# Nanobody mutations against a Corynebacterium DNA lyase

Target, DNA-(apurinic or apyrimidinic site) lyase from Corynebacterium: MPEGDSVYQLSKRLQWMTGREVTKTSIQVPRYATVDFTGMTCERVWPYGKHLFMEFAADGHEPQILHTHLKMEGTWSMHRAGERWRKPGHAARVVLRLNDDPRPDIELVGFWLGLVRVFPAREYEVEMGYLGPDLLAEDFDFEEAVARILAEPDREIGRALLDQRKLAGIGNEYRAEINLLAGTHPRELVRDAELHVRLARRLMWRA

Starting nanobody, numbered sequentially along the chain: DVQLQASGGGSVQAGGSLRLSCVASQNLDRFPTMGWYRQVPGSQRERVALINQKFPIYAGSVEGRFTISRDNAKNSIYLQMNNLKPEDSAVYYCRAFGSGSYWGQGTQVTVSS

Backbone model:
Amino acid sequence: MPEGDSVYQLSKRLQWMTGREVTKTSIQVPRYATVDFTGMTCERVWPYGKHLFMEFAADGHEPQILHTHLKMEGTWSMHRAGERWRKPGHAARVVLRLNDDPRPDIELVGFWLGLVRVFPAREYEVEMGYLGPDLLAEDFDFEEAVARILAEPDREIGRALLDQRKLAGIGNEYRAEINLLAGTHPRELVRDAELHVRLARRLMWRA
Amino acid sequence: DVQLQASGGGSVQAGGSLRLSCVASQNLDRFPTMGWYRQVPGSQRERVALINQKFPIYAGSVEGRFTISRDNAKNSIYLQMNNLKPEDSAVYYCRAFGSGSYWGQGTQVTVSS
């Protein structure tokens, strides 16, 4: 399962999208099937924890965010328009074409995406404000992360590290490594979270 | 705080050339995409050229005449404009995409017949 570091690296590989105009949209999720970013510019691509966001805007239209999560099997692939996809067509959840004139459009396909949502950019804080500090953010708030963990002192440390409302980006693999390095059993109660958060920050930035 | 300073505009006769410069106040590593836009009075800004780590993109109307380039050592991008036409007259803006979208001040380009 991709964890926050994988999503961060994915966002870096997708930065070429910024500034480009969308020429085709197909969101194969019934609630969002009529969403069309055609004519909009990709303004920003960024991660938060295990989540990936793409913002699209045009004059006279409210900016929109495409929010995705890879979950267990999700991937993003790039192709030239007209190229055969590397994955089966029924697996595609999101298809975007971005202008690359005079070359054929770049076709970006999200396969098996576990979560796909679209919402106006003004709603970002309402939709995502519940998440704890992102371990990979340049402005990571160490004290806030520790405080959120210690606010539930009856929780097991292994469960607290996985709670995205306390600390964003950790999955089972990093949790196991953090507890190993800290010398703690994952079922121990939360007592002092500073070491675990410090290790989490170091391990995630190592990647 | 990101500042972008565009310069190099001016007046030129049709067929002439100009080179625009845009200097960023921060290292260009922070801006995966940068580019040039232009605006005539009463119209929306239109994309002229973009450059990222892969390839530049040009508006069809300037293809083959304009060249965008990037110099990370000087924190700058450039737009070489050759074979200028009166319809290229506009205010030219530099733009950077990073953690947000940032605009420079415009520089006027005027091409006379």

All structures and outcomes here are computed predictions, and none has been confirmed by experiment.

## P56Q

Is P56Q predicted to disrupt the binder's association with the target?

Result: Yes, severely. In the starting design, the backbone of P56 in CDR2 hydrogen-bonds to target R103, while the variant cannot be placed reliably. Proline restricts backbone motion, so it may hold the loop in shape for that bond. The starting design remains the baseline.

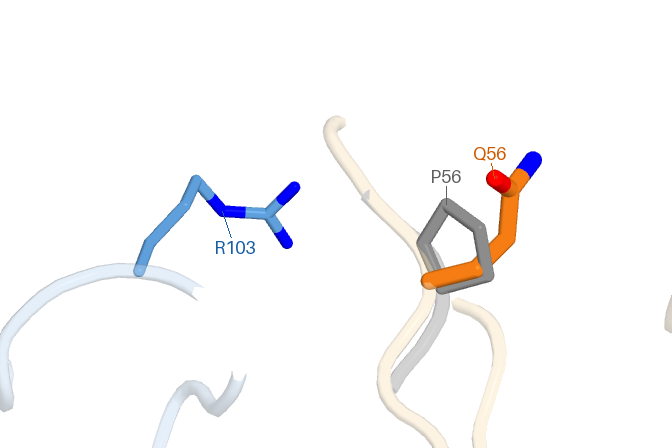
P56Q overlaid on the baseline pose near target R103, with the old side chain gray, the new one orange and target residues blue. Dashes in these pictures mark polar contacts in a single prediction; only those that persist from model to model count as bonds in the text.

## R30V

Does R30V compromise predicted binding?

Result: No, it strengthens it. R30 in CDR1 forms a salt bridge with target E138, whereas valine makes no lasting contact. Elsewhere, binder S101 gains a hydrogen bond to target E43, and binder Q44 loses contact with target D59. Giving up the salt bridge may let the binder settle more favorably, though the contacts do not establish this. R30V joins the baseline.

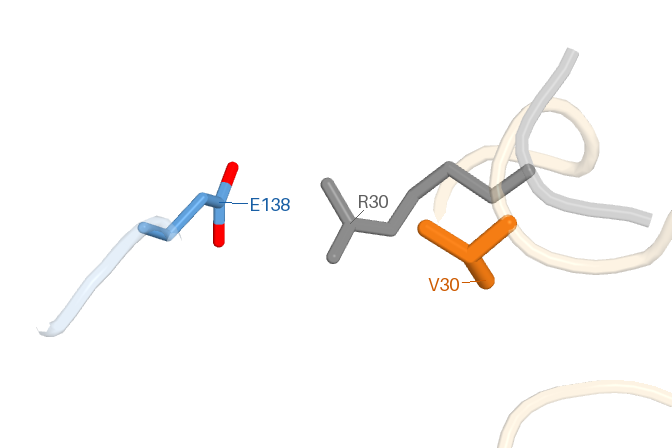
R30V with target E138.

## F97T

With F97T, would the modelled binder hold the target more firmly?

Result: No, far less firmly. F97 in CDR3 rests against target T18, G19, T41 and E43, and with threonine no dependable pose emerges. A small polar side chain probably cannot cover the surface that the ring spans. The baseline keeps F97.

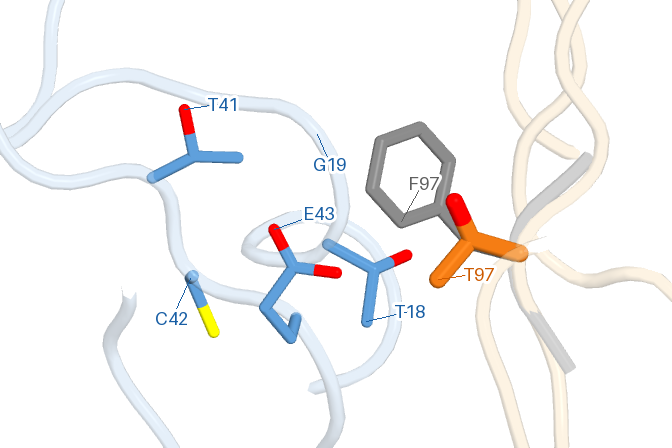
F97T overlaid on the baseline pose, with target T18, G19, T41, C42 and E43.

## F97I

How would F97I change the binder's predicted engagement with the target?

Result: It weakens engagement greatly, leaving the binder's position uncertain. Isoleucine is hydrophobic like phenylalanine, but shorter and branched near the backbone. Hydrophobicity alone therefore seems insufficient for the target patch around G19 and T41. The mutation is dropped.

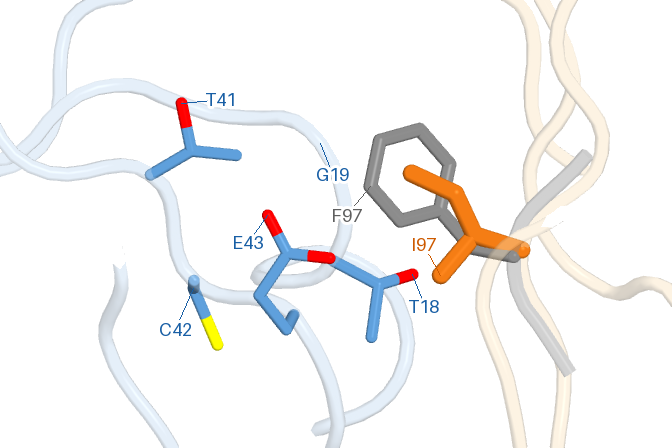
F97I on the baseline pose, beside target T18, G19, T41, C42 and E43.

## G98A

Is G98A expected to disrupt association?

Result: Yes, badly. G98 in CDR3 only grazes target R44, yet adding a methyl group leaves no reliable pose. So light a contact does not explain the loss. Glycine may permit a backbone turn or a close fit beside binder F97 that alanine cannot. G98 stays.

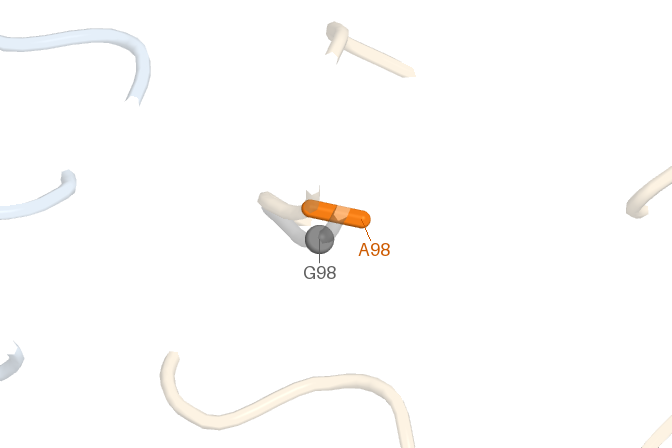
G98A overlaid on the baseline pose, with no target residue close enough to draw.

## Y58A

Does Y58A compromise binding in the model?

Result: Yes, heavily. Y58 in CDR2 makes only glancing contact with target D101, but the alanine variant has no trustworthy placement. The tyrosine may matter more for supporting the binder's own structure than for touching the target. The baseline is unchanged.

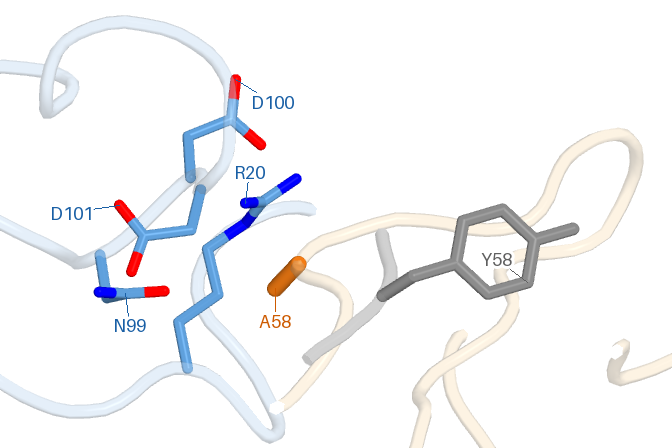
Y58A with target R20, N99, D100 and D101.

## S99V

Would the binder be expected to grip more firmly with S99V?

Result: No, much less firmly. S99 in CDR3 lies at the edge of contact with target R44 in this baseline, and valine leaves the pose unresolved. A branched side chain may crowd the loop, or the serine hydroxyl may help to shape it. Serine is retained.

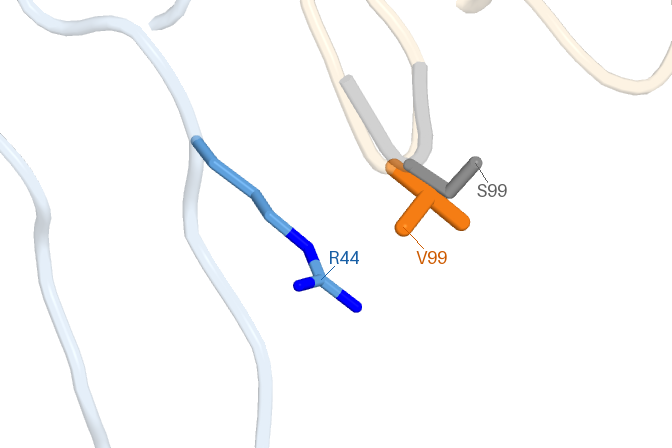
S99V overlaid on the baseline pose near target R44.

## P56S

How would P56S change modelled engagement?

Result: It weakens engagement sharply. The baseline has a backbone hydrogen bond from P56 to target R103, but the variant yields no credible pose. Small serine fares as poorly as the longer glutamine, which points to loss of the proline ring more than to side-chain size. P56 stays.

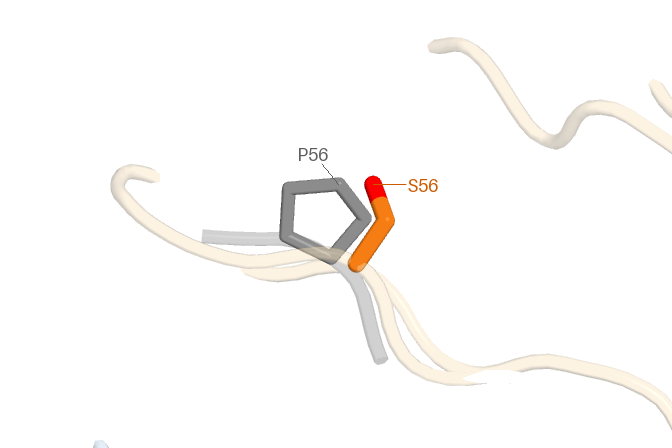
P56S, with no target residue near enough to be shown.

## P32V

Does P32V disrupt the predicted association?

Result: Yes, severely. P32 in CDR1 sits against Q15 in a target helix, and with valine the model finds no convincing placement. Valine is similar in size but leaves the backbone freer. That could unsettle neighboring binder T33, which hydrogen-bonds to target T18. The mutation is not kept.

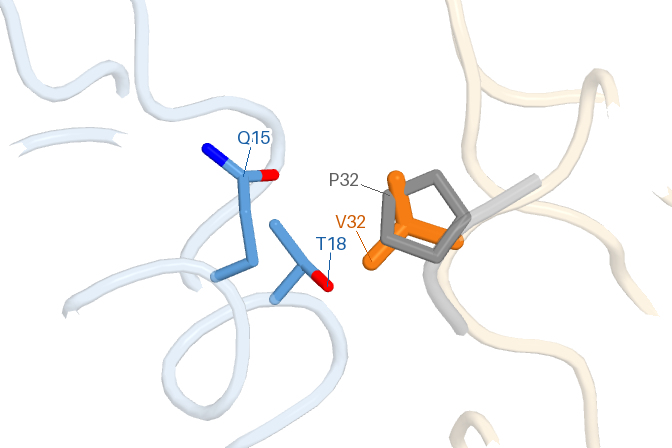
P32V with target Q15 and T18.

## Y58D

Is Y58D predicted to compromise binding?

Result: Yes, greatly, and no reliable pose remains. Aspartate puts a negative charge where tyrosine brushes the acidic target residue D101. Repulsion could contribute, but neutral alanine also fares badly, so losing the tyrosine is the simpler explanation. The baseline keeps Y58.

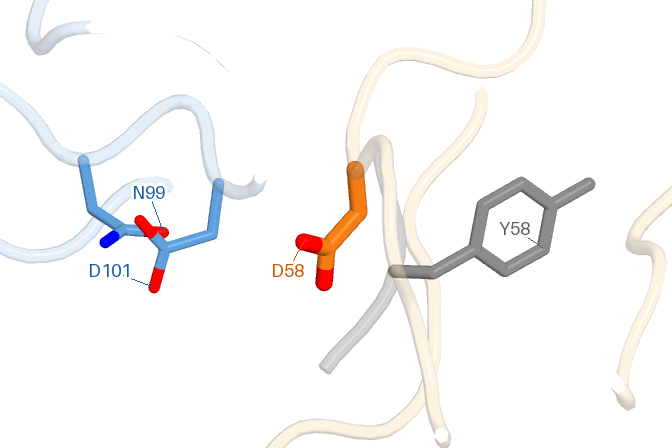
Y58D overlaid on the baseline pose, with target N99 and D101.

## S99E

With S99E, would the predicted hold on the target be firmer?

Result: No, far weaker. Serine only skims target R44, and glutamate could in principle form a salt bridge with it, but the variant has no dependable pose. Like valine, glutamate may simply fit this part of the loop poorly. A nearby opposite charge does not guarantee a gain, and S99 stays.

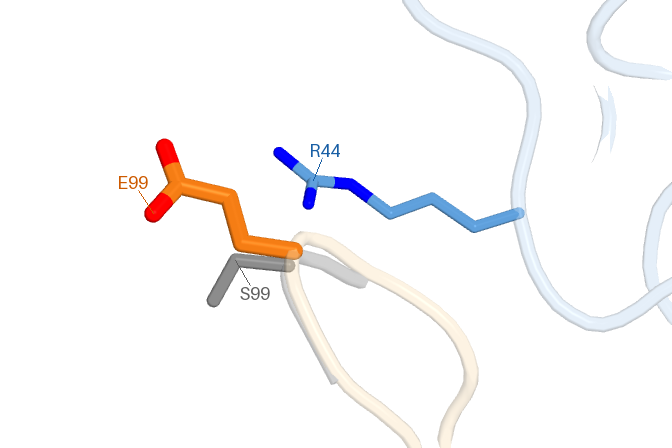
S99E with target R44.

## F55L

How would F55L alter predicted engagement?

Result: It strengthens engagement greatly. F55 in CDR2 lies against target D100 and R103. Leucine gives up the D100 contact, still rests on R103 and adds a backbone hydrogen bond to it. Neighboring binder K54 also gains contact with target I106. The smaller side chain plausibly lets the loop seat more closely. F55L joins R30V in the baseline.

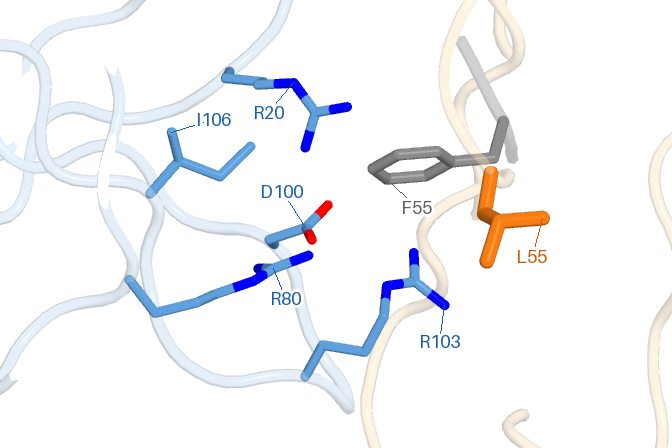
F55L with target R20, R80, D100, R103 and I106.

## Q53L

Is Q53L expected to disrupt association?

Result: Yes, badly. Q53 in CDR2 leans on W16 in a target helix, while the leucine variant cannot be positioned with confidence. Leucine often suits a tryptophan neighbor, so this contact does not explain the loss. Glutamine's reach or polar tip may be needed. The baseline stands.

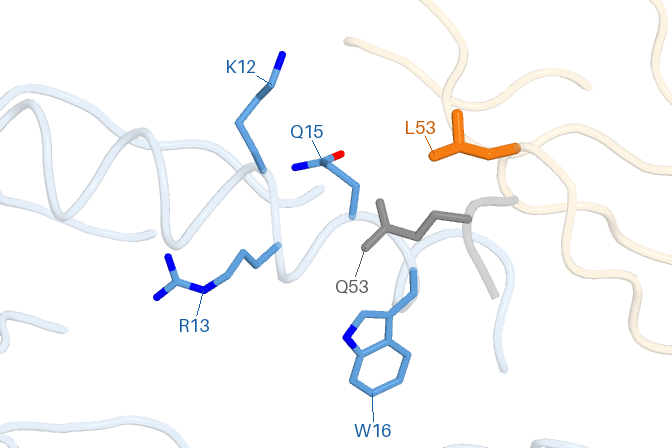
Q53L overlaid on the baseline pose, with target K12, R13, Q15 and W16.

## S99W

Does S99W compromise modelled binding?

Result: Yes, heavily. In the current baseline, the backbone of S99 hydrogen-bonds to target R44, and tryptophan leaves no credible pose. Branched, acidic and aromatic replacements all do poorly, suggesting that this position needs a small residue to keep the backbone in place. Serine remains.

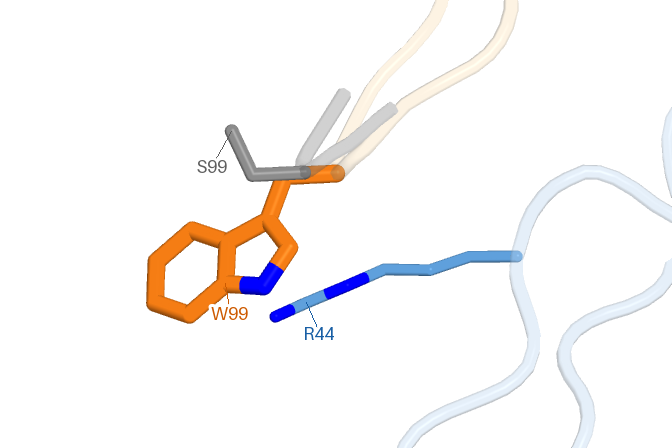
S99W on the baseline pose, beside target R44.

## P32V with L55 in the baseline

Would P32V give a firmer predicted hold now that the baseline carries F55L?

Result: No, the hold is less firm. This time the variant has a pose, with valine resting on target Q15 as proline does. The improved CDR2 may cushion the mutation, making the loss plain instead of severe. Since the contact survives, proline's advantage probably lies in backbone shape. P32 is kept.

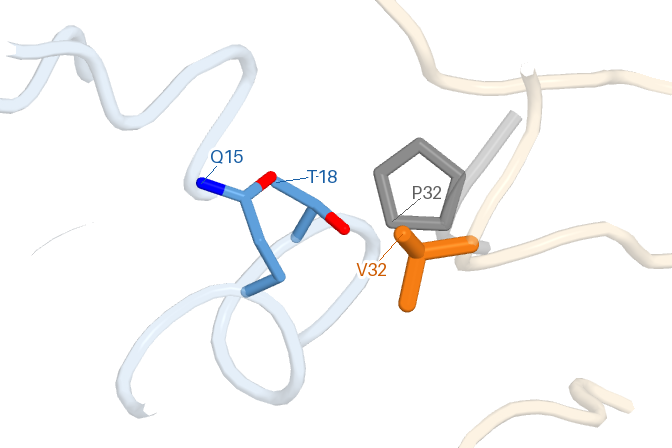
P32V beside target Q15 and T18.

## Y58W

How would Y58W affect the engagement expected with the target?

Result: It weakens engagement sharply. Tyrosine's faint contact with target D101 gives way to an uncertain pose. An aromatic ring alone is not enough, so tyrosine's particular size or hydroxyl may matter, for reasons the target contacts do not reveal. The mutation is discarded.

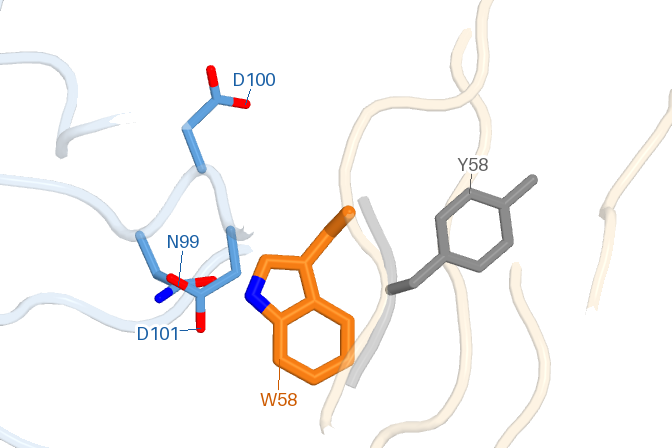
Y58W overlaid on the baseline pose, with target N99, D100 and D101.

## F97L

Is F97L predicted to disrupt association?

Result: Yes, severely. The baseline ring covers target T18, G19, T41 and E43, whereas leucine gives no reliable placement. Together with threonine and isoleucine, this suggests a need for a broad, flat side chain, which can lie close over target G19 because glycine has no side chain of its own. The swap that helps at binder position 55 does not transfer, and F97 stays.

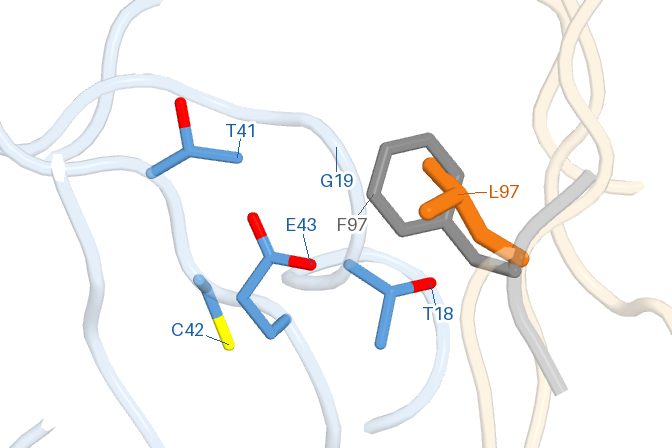
F97L overlaid on the baseline pose, with target T18, G19, T41, C42 and E43.

## The overall best design

The best design is R30V+F55L. It is predicted to bind far better than the start, although its modelled interface is only moderately confident.

Final sequence: DVQLQASGGGSVQAGGSLRLSCVASQNLDVFPTMGWYRQVPGSQRERVALINQKLPIYAGSVEGRFTISRDNAKNSIYLQMNNLKPEDSAVYYCRAFGSGSYWGQGTQVTVSS

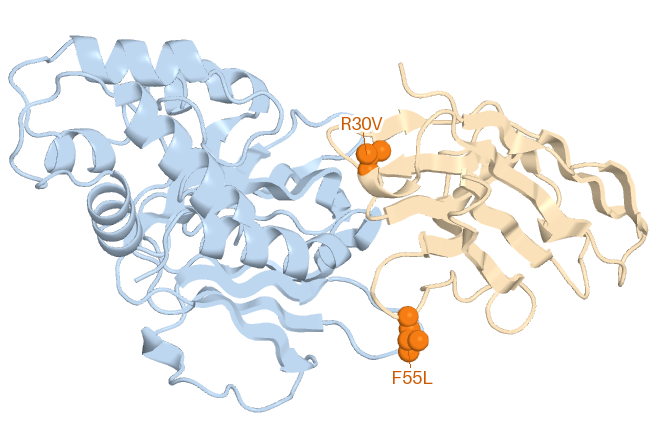
The final complex, with the target pale blue, the binder pale orange and the side chains changed by R30V+F55L as orange spheres.

## What this target wants from a binder

On the target strands, the predictions favor a flat aromatic ring at binder position 97, covering target T18, G19, T41 and E43. It is best followed by the small residues G98 and S99, with the backbone of the latter bonding to target R44.

At the target loop around R103, they favor leucine over phenylalanine at binder position 55 and proline at 56, both making backbone hydrogen bonds to that arginine. Tyrosine is preferred at binder position 58 despite its slight contact. Along the target helix, they favor binder P32 against Q15 and binder Q53 against W16. At binder position 30, valine does better than the salt-bridging arginine.

The modelled interface also relies on contacts that no mutation tests. Binder T33, R47 and N52 hydrogen-bond to target T18, N99 and the W16 backbone, respectively, and binder R95 forms a salt bridge with target E43.

The predictions argue against replacing either binder proline, trading the ring at 97 for a smaller side chain, enlarging positions 98 and 99, or putting leucine at 53. They also warn against assuming that a residue is free to change because it makes little contact with the target.